# Fitting a nanobody to the helix, strand and loop of Hfq

A phenylalanine sits in a loop just beyond a strand of Hfq, an RNA-binding protein from a Bacillota bacterium. That loop, the strand and the N-terminal helix form the site for our 126-residue nanobody. Structures and the effect of every substitution are computed, not measured.

Target: MNKLTQNLQDRFLDLLRSQNIAVTVYLLNGYQIKGVITGFDSFTIVVSDGTREDLIYKHAISTITPSRFVNFIPTKEKGENAESG

Starting nanobody: QVQLVESGGGLVQAGGSLRLSCAASGRTFRIFIMGWFRQAPGKEREIVGAIVWDGSDTYYADSVRGRVTISRDYAQNTVYLQMNSLKPEDTAVYYCAALGNVIFFGGFRPQHFQYWGQGTQVTVSS

The predicted pose of the binder on its target:
Amino acid sequence: MNKLTQNLQDRFLDLLRSQNIAVTVYLLNGYQIKGVITGFDSFTIVVSDGTREDLIYKHAISTITPSRFVNFIPTKEKGENAESG
Amino acid sequence: QVQLVESGGGLVQAGGSLRLSCAASGRTFRIFIMGWFRQAPGKEREIVGAIVWDGSDTYYADSVRGRVTISRDYAQNTVYLQMNSLKPEDTAVYYCAALGNVIFFGGFRPQHFQYWGQGTQVTVSS
Repeated sequence: MNKLTQNLQDRFLDLLRSQNIAVTVYLLNGYQIKGVITGFDSFTIVVSDGTREDLIYKHAISTITPSRFVNFIPTKEKGENAESG
Repeated sequence: QVQLVESGGGLVQAGGSLRLSCAASGRTFRIFIMGWFRQAPGKEREIVGAIVWDGSDTYYADSVRGRVTISRDYAQNTVYLQMNSLKPEDTAVYYCAALGNVIFFGGFRPQHFQYWGQGTQVTVSS
């Protein structure tokens, strides 16, 4: 079945982590955590500000906002996607 | 900014079909996901389905699964919602919405979407 939400989350998190982009994590309780995503799995993310790391359960998160615009739609290599299979 | 304009709503008989359109204009490169929501009288706005802007994946709510299809016209920056086998409980205002630079958790909720159309009424008579 369609796993759009999970797939999009993974792509976005991996992009933010790999590009070392600062984020703000908005928790469901209204608390905010700022830093860079250094890792994640199916249930958690790790955010670091350089002096501490916070392990945050995904179910406690409302949204994550990057500090700058990030192009989340992957750019295919030039026309090689026209190859069969 | 991004502007969204829905069209195609109207009155249709139960069992019939209807295609809604959502034309996107402006800074459309900011769009990651286009979604269709609906709000029936006395109910909260709910997700109907969504499509990743590049067309790579789609999502459909259980209440409409198997009866709707979302597709995109890349040349026209237009997303369609094809609805088949319509039922009176599908009667609602249908909204097109776009999501940009935000990761959200807990499913597709209206507050996660940044850009909205004005809505188009779909009425299914028995």

Numbering runs sequentially along each chain, with no antibody scheme. The loop phenylalanine is Hfq's F69. All substitutions are in the nanobody, and each design is built on and compared with the best design so far.

## CDR3 and neighbouring loops

Q: What does N101P do?

A: N101, in CDR3, rests against Hfq's F69 and V70 and hydrogen-bonds to the V70 backbone. Predicted affinity decreases, and no reliable binding mode emerges. Proline cannot supply that side-chain bond and may also constrain the loop.

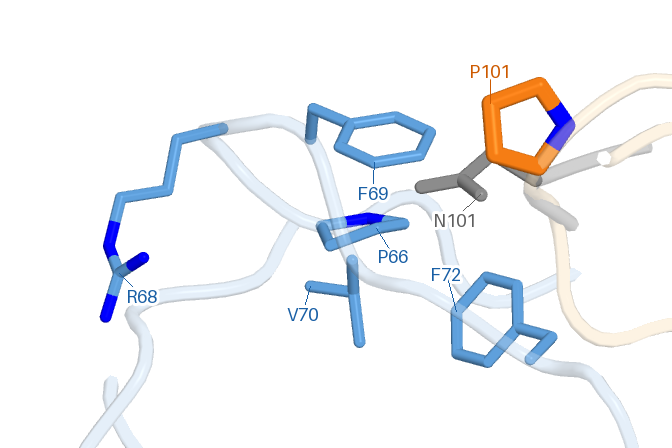
N101P near Hfq's F69 and V70, with the old side chain gray, the new one orange and target residues blue. The close-ups each come from a single predicted structure, whose polar contacts are dashed; the description keeps to bonds found in a majority of the models.

Q: How about an aromatic ring there, N101F?

A: This replaces the same asparagine beside Hfq's F69 and V70. The design is expected to be a weaker binder, and its placement is uncertain. Extra hydrophobic surface apparently cannot replace the hydrogen bond.

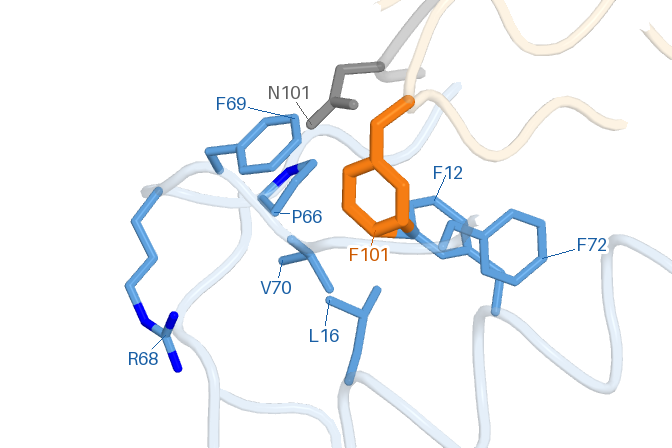
N101F with Hfq's F12, F69, V70 and F72.

Q: What if N101I is paired with F104I?

A: Besides N101's bond to Hfq's V70, this involves F104, which lies on the helix at T5 and bonds through its backbone to Q9. Predicted affinity decreases sharply. With no dependable complex to inspect, either substitution could be responsible.

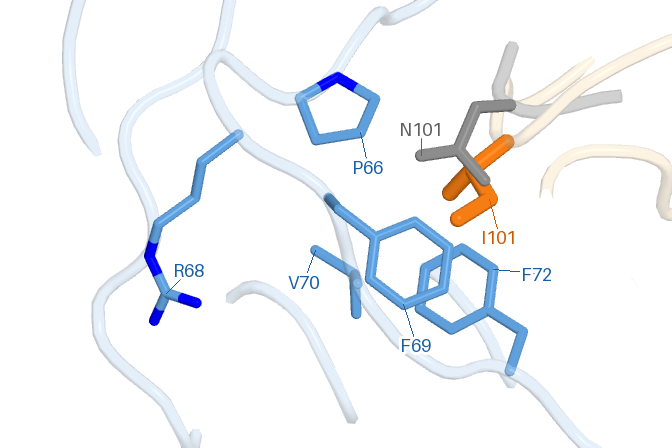
N101I with Hfq's F69, V70 and F72.

Q: How do the polar substitutions I33S and F108E fare?

A: I33 in CDR1 contacts Hfq's L8, and F108 in CDR3 contacts L4. The pair is predicted to be strongly deleterious and leaves the docking unresolved. Serine and glutamate are probably poor cover for those helix leucines, though their effects cannot be separated.

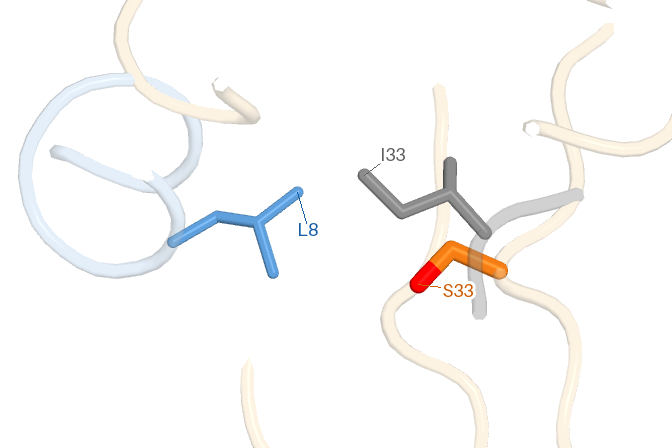
I33S, laid onto the earlier design's pose, near Hfq's L8.

Q: What comes of adding a side chain with G100I?

A: G100 in CDR3 has no lasting contact with Hfq. The substitution is predicted to be deleterious, with no convincing bound arrangement. Contacts do not explain this; perhaps the loop needs glycine's flexibility or small size.

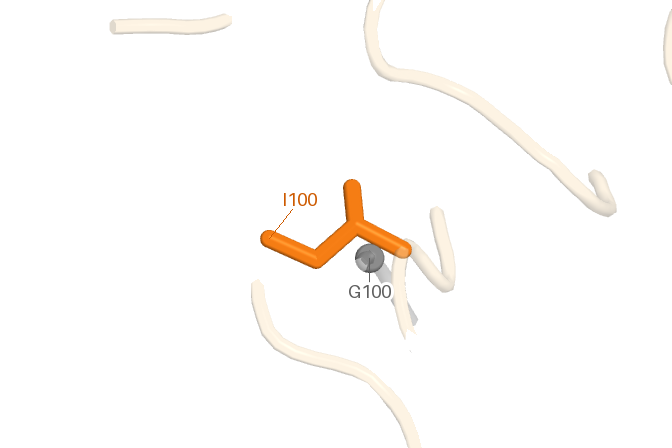
G100I, with no target residue close enough to draw.

Q: And T58I with N101Y?

A: T58 in CDR2 only grazes Hfq's L4, while N101 bonds to the V70 backbone. This design is expected to be a much weaker binder and cannot be placed reliably. Tyrosine's hydroxyl probably lies too far out to stand in for the amide, but T58I may contribute.

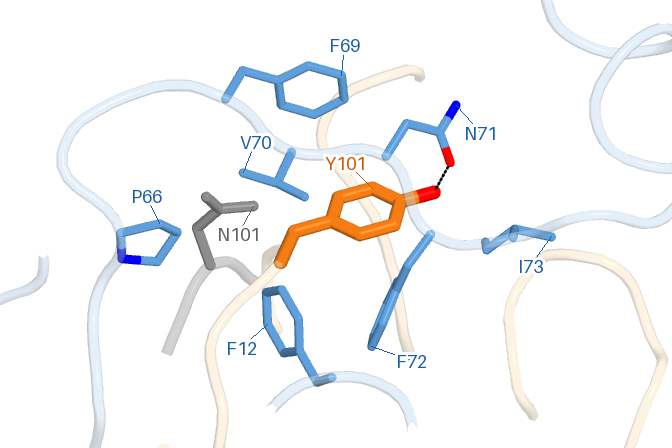
N101Y with Hfq's F12, F69, V70 and F72.

Q: What about the conservative pair N101D and I103L?

A: N101 holds Hfq's V70, while I103 nestles against Q9, F12, L13 and I64, pairing backbones with I64. Predicted affinity decreases, and the binding mode is unclear. Aspartate cannot donate a side-chain hydrogen bond, a plausible cause, although leucine's different branching could also matter.

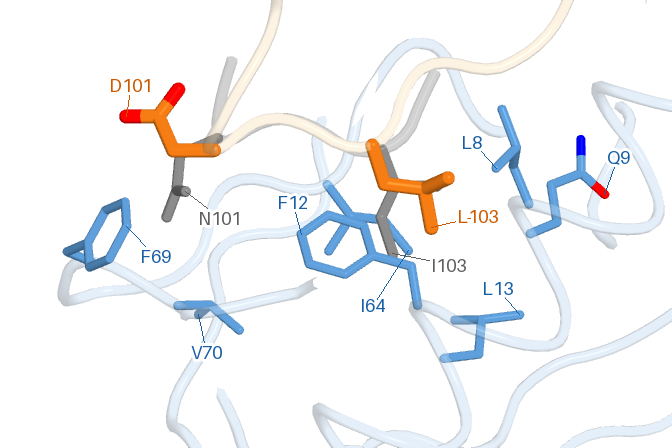
I103L and N101D with Hfq's F12, L13, I64 and V70.

## Hfq's loop and strand edge

Q: What happens when F32T shrinks a CDR1 side chain?

A: F32 leans on F72 and I73 in Hfq's loop. The substitution is predicted to be beneficial, giving a new best design so far. T32 keeps I73 and trades F72 for F12, while the nanobody's I103 now reaches F72. The smaller residue may let these hydrophobic groups settle together.

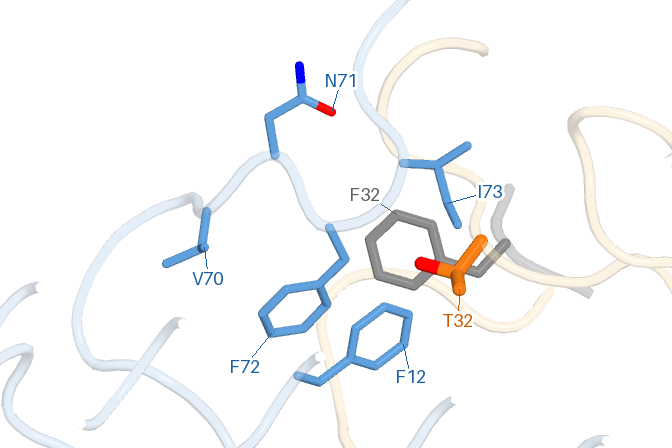
F32T with Hfq's F12, F72 and I73.

Q: What does a larger ring, F105W, do?

A: F105 in CDR3 sits among Hfq's Q9, K58, I61 and I64, its backbone bonded to that of S62. Predicted affinity decreases steeply, and no trustworthy complex forms. Tryptophan may be too bulky to fit while preserving the backbone pairing.

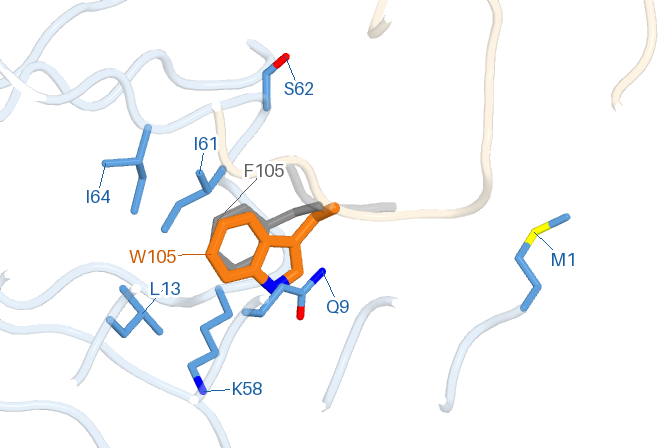
F105W with Hfq's Q9, K58, I61, S62 and I64.

Q: How do N101W, I103L and H112L work together?

A: N101 bonds to Hfq's V70, I103 lies between helix and strand, and H112 in CDR3 brushes S62 and T63. A much weaker binder is expected. W101 touches F69, V70 and F72 but lacks the V70 bond. L103 keeps its backbone bond to I64, and L112 skims T63. The missing bond is a likely contributor, though not isolated here.

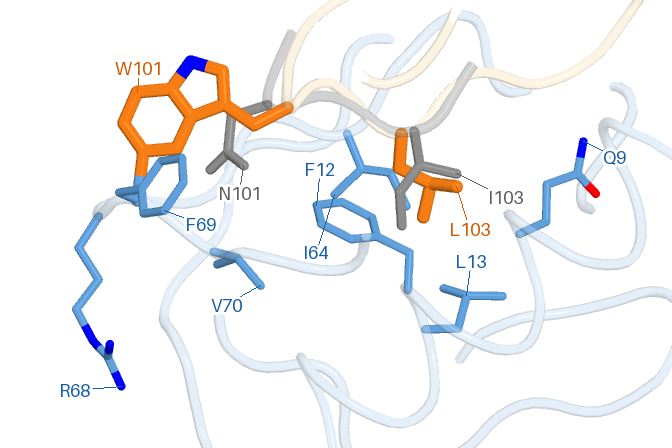
I103L and N101W with Hfq's F12, I64, F69 and V70.

Q: What follows from F29Y, Y59Q and H112N?

A: F29 in CDR1 meets Hfq's F69, Y59 in CDR2 meets N2, and H112 is just within reach of the strand. The trio is predicted to be highly deleterious. Y29 adds contact with E83, Q59 hydrogen-bonds to N2, and N112 loses touch. The nanobody's I103 and F108 also lose target L16 and T5, respectively, so new polar contacts may not repay lost packing.

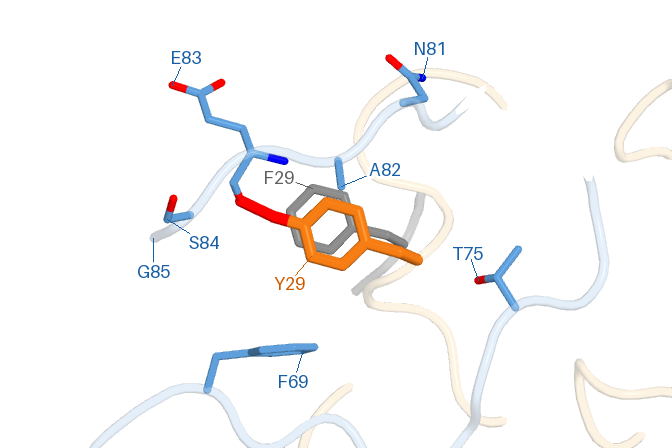
F29Y with Hfq's F69 and E83.

## Hfq's helix and the strand beside it

Q: What is the effect of V52L, D57E and H112F?

A: V52 and D57 in CDR2 both contact Hfq's L4, and H112 skims S62 and T63. Predicted affinity increases, and all three are carried forward. L52 spans L4 and L8, E57 stays on L4, and F112 settles against T63. Fuller coverage of helix and strand is a plausible reason, with no single substitution credited.

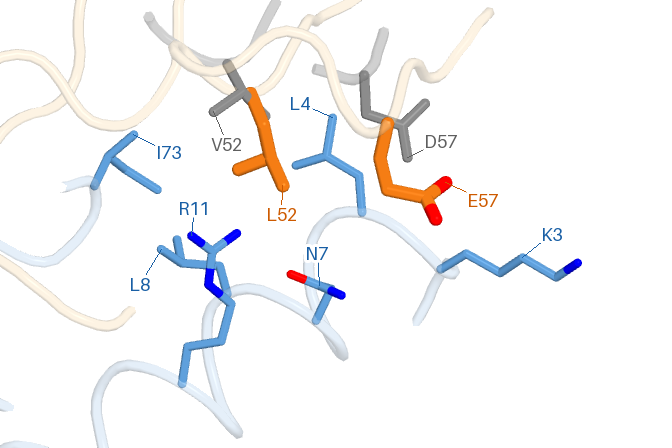
V52L and D57E with Hfq's K3, L4, N7 and L8.

Q: Where do R27W, F105N and G106Y lead?

A: R27 in CDR1 forms a salt bridge with Hfq's E83, F105 sits at the strand edge, and G106 has no steady partner. The set is predicted to be severely deleterious. The nanobody shifts: W27 and Y106 find no stable contact, N105 loses the S62 backbone bond, and N101 loses its V70 bond. Removing F105's ring may unseat CDR3, though the other substitutions could share the blame.

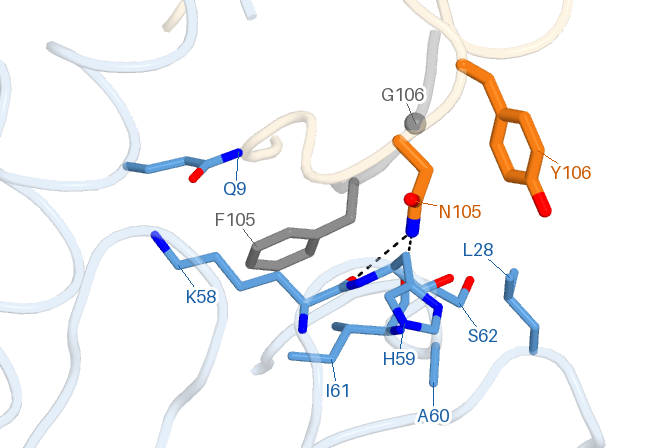
F105N and G106Y with Hfq's K58, H59, I61 and S62.

Q: What does a charged residue, V102R, bring?

A: V102 in CDR3 rests on T63 and T65 of Hfq's strand. The design is expected to be a stronger binder and becomes the best design so far. R102 makes only glancing contacts with L8, F12 and the stretch from T63 to P66, which do not explain the gain.

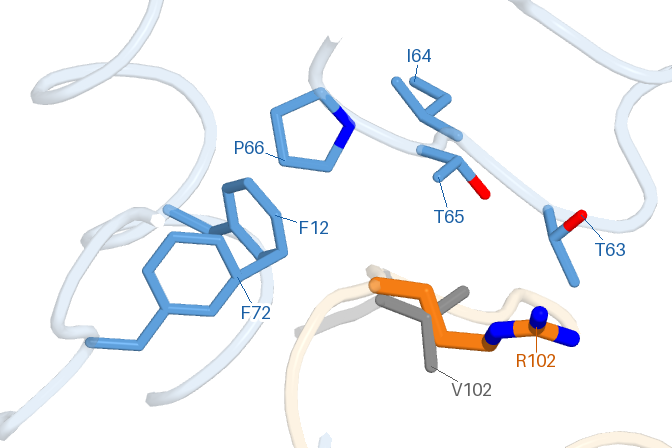
V102R with Hfq's F12, T63, I64, T65 and P66.

Q: What about A50F, Y59L and R102W?

A: A50 in CDR2 grazes Hfq's L4, Y59 covers N2 and L4, and R102 lightly touches helix and strand. Predicted affinity decreases greatly, and the model finds no settled docking. The added rings may crowd the interface, or Y59's ring may be missed.

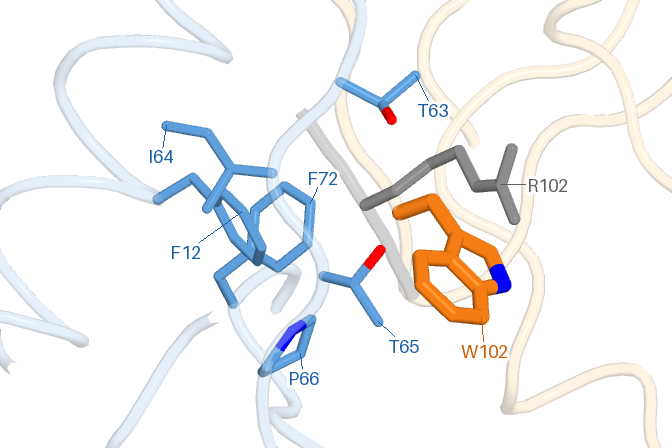
R102W with Hfq's F12, T63, T65 and P66.

Q: How does CDR1 respond to R30Y and I33L?

A: R30 lies against Hfq's F69, and I33 against L4 and L8. The pair is predicted to be beneficial and is kept. Y30 stays on F69, L33 retains only L4, and the nanobody's I103 picks up L8. Aromatic packing or a better fit at the helix could account for it.

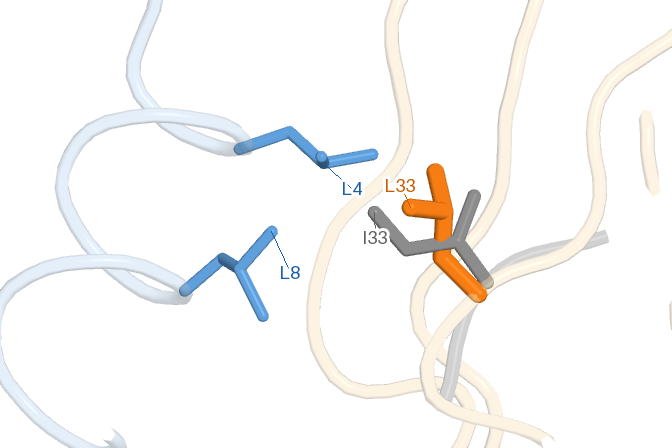
I33L with Hfq's L4 and L8.

Q: What does I51M do in CDR2?

A: I51 has only marginal contact with Hfq's L4. The substitution is predicted to be neutral and is not retained. M51 is just as peripheral, which probably explains the indifference.

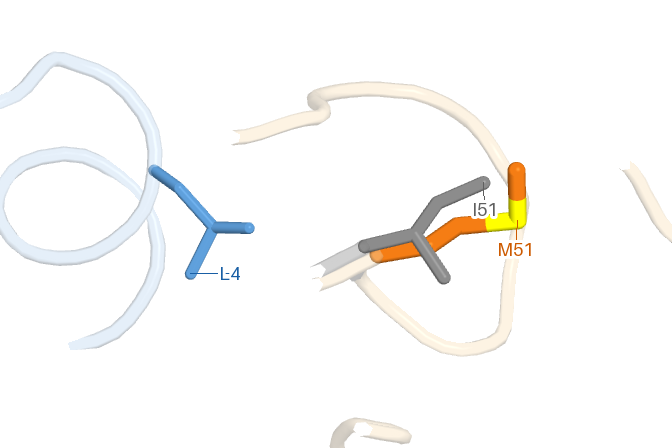
I51M near Hfq's L4.

Q: And the tyrosines S56Y and E57Y?

A: In CDR2, S56 hydrogen-bonds to Hfq's R11, and E57 lies along K3, L4 and N7. A far weaker binder is expected. Y57 keeps those contacts and adds a bond to N7, but Y56 has no steady partner and the nanobody's I103 loses target L8. Losing the R11 bond, or a negative charge near K3 and R11, may outweigh the addition.

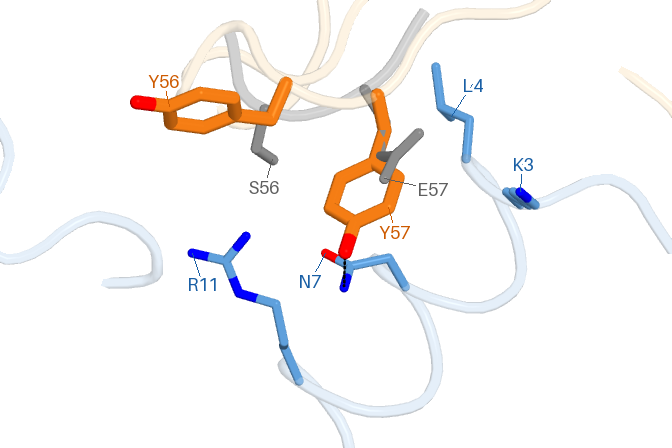
E57Y and S56Y with Hfq's K3, L4, N7 and R11.

## What Hfq wants from a binder

The best design overall carries R30Y, F32T, I33L, V52L, D57E, V102R and H112F. It is predicted to bind far more strongly than the start, with a confidently modelled interface.

Final nanobody: QVQLVESGGGLVQAGGSLRLSCAASGRTFYITLMGWFRQAPGKEREIVGAILWDGSETYYADSVRGRVTISRDYAQNTVYLQMNSLKPEDTAVYYCAALGNRIFFGGFRPQFFQYWGQGTQVTVSS

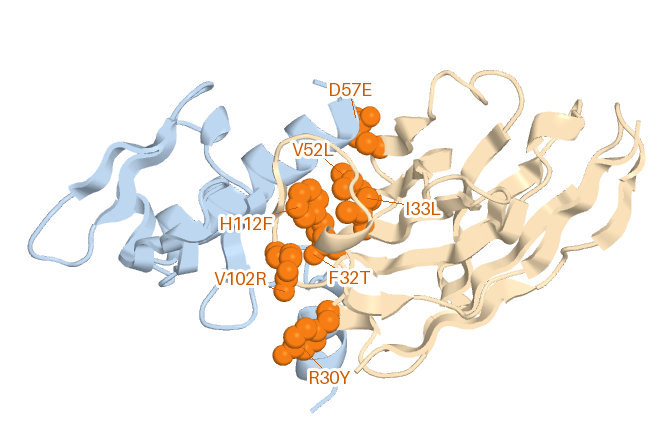
The final complex, with Hfq pale blue, the nanobody pale orange and side chains that differ from the start as orange spheres.

The predictions favor a CDR3 that pairs backbones with Hfq's strand, I103 with target I64 and F105 with target S62. They favor phenylalanine at 105 and asparagine at 101, whose amide can bond to the target's V70 backbone.

On the helix, the favored design covers Hfq's L4 and L8 with hydrophobic L33, L52, F104 and F108, while polar D54 and S56 engage target R11. It sets aromatic F29 and Y30 against Hfq's F69, and F112 against T63, though several of these choices were tested only in combination. Small T32 and long R102 each improve the prediction on their own.

The predictions argue against replacing N101, enlarging G100 or F105, putting polar residues at both 33 and 108, or placing tyrosines at both 56 and 57. Above all, they disfavor added bulk that costs an existing hydrogen bond.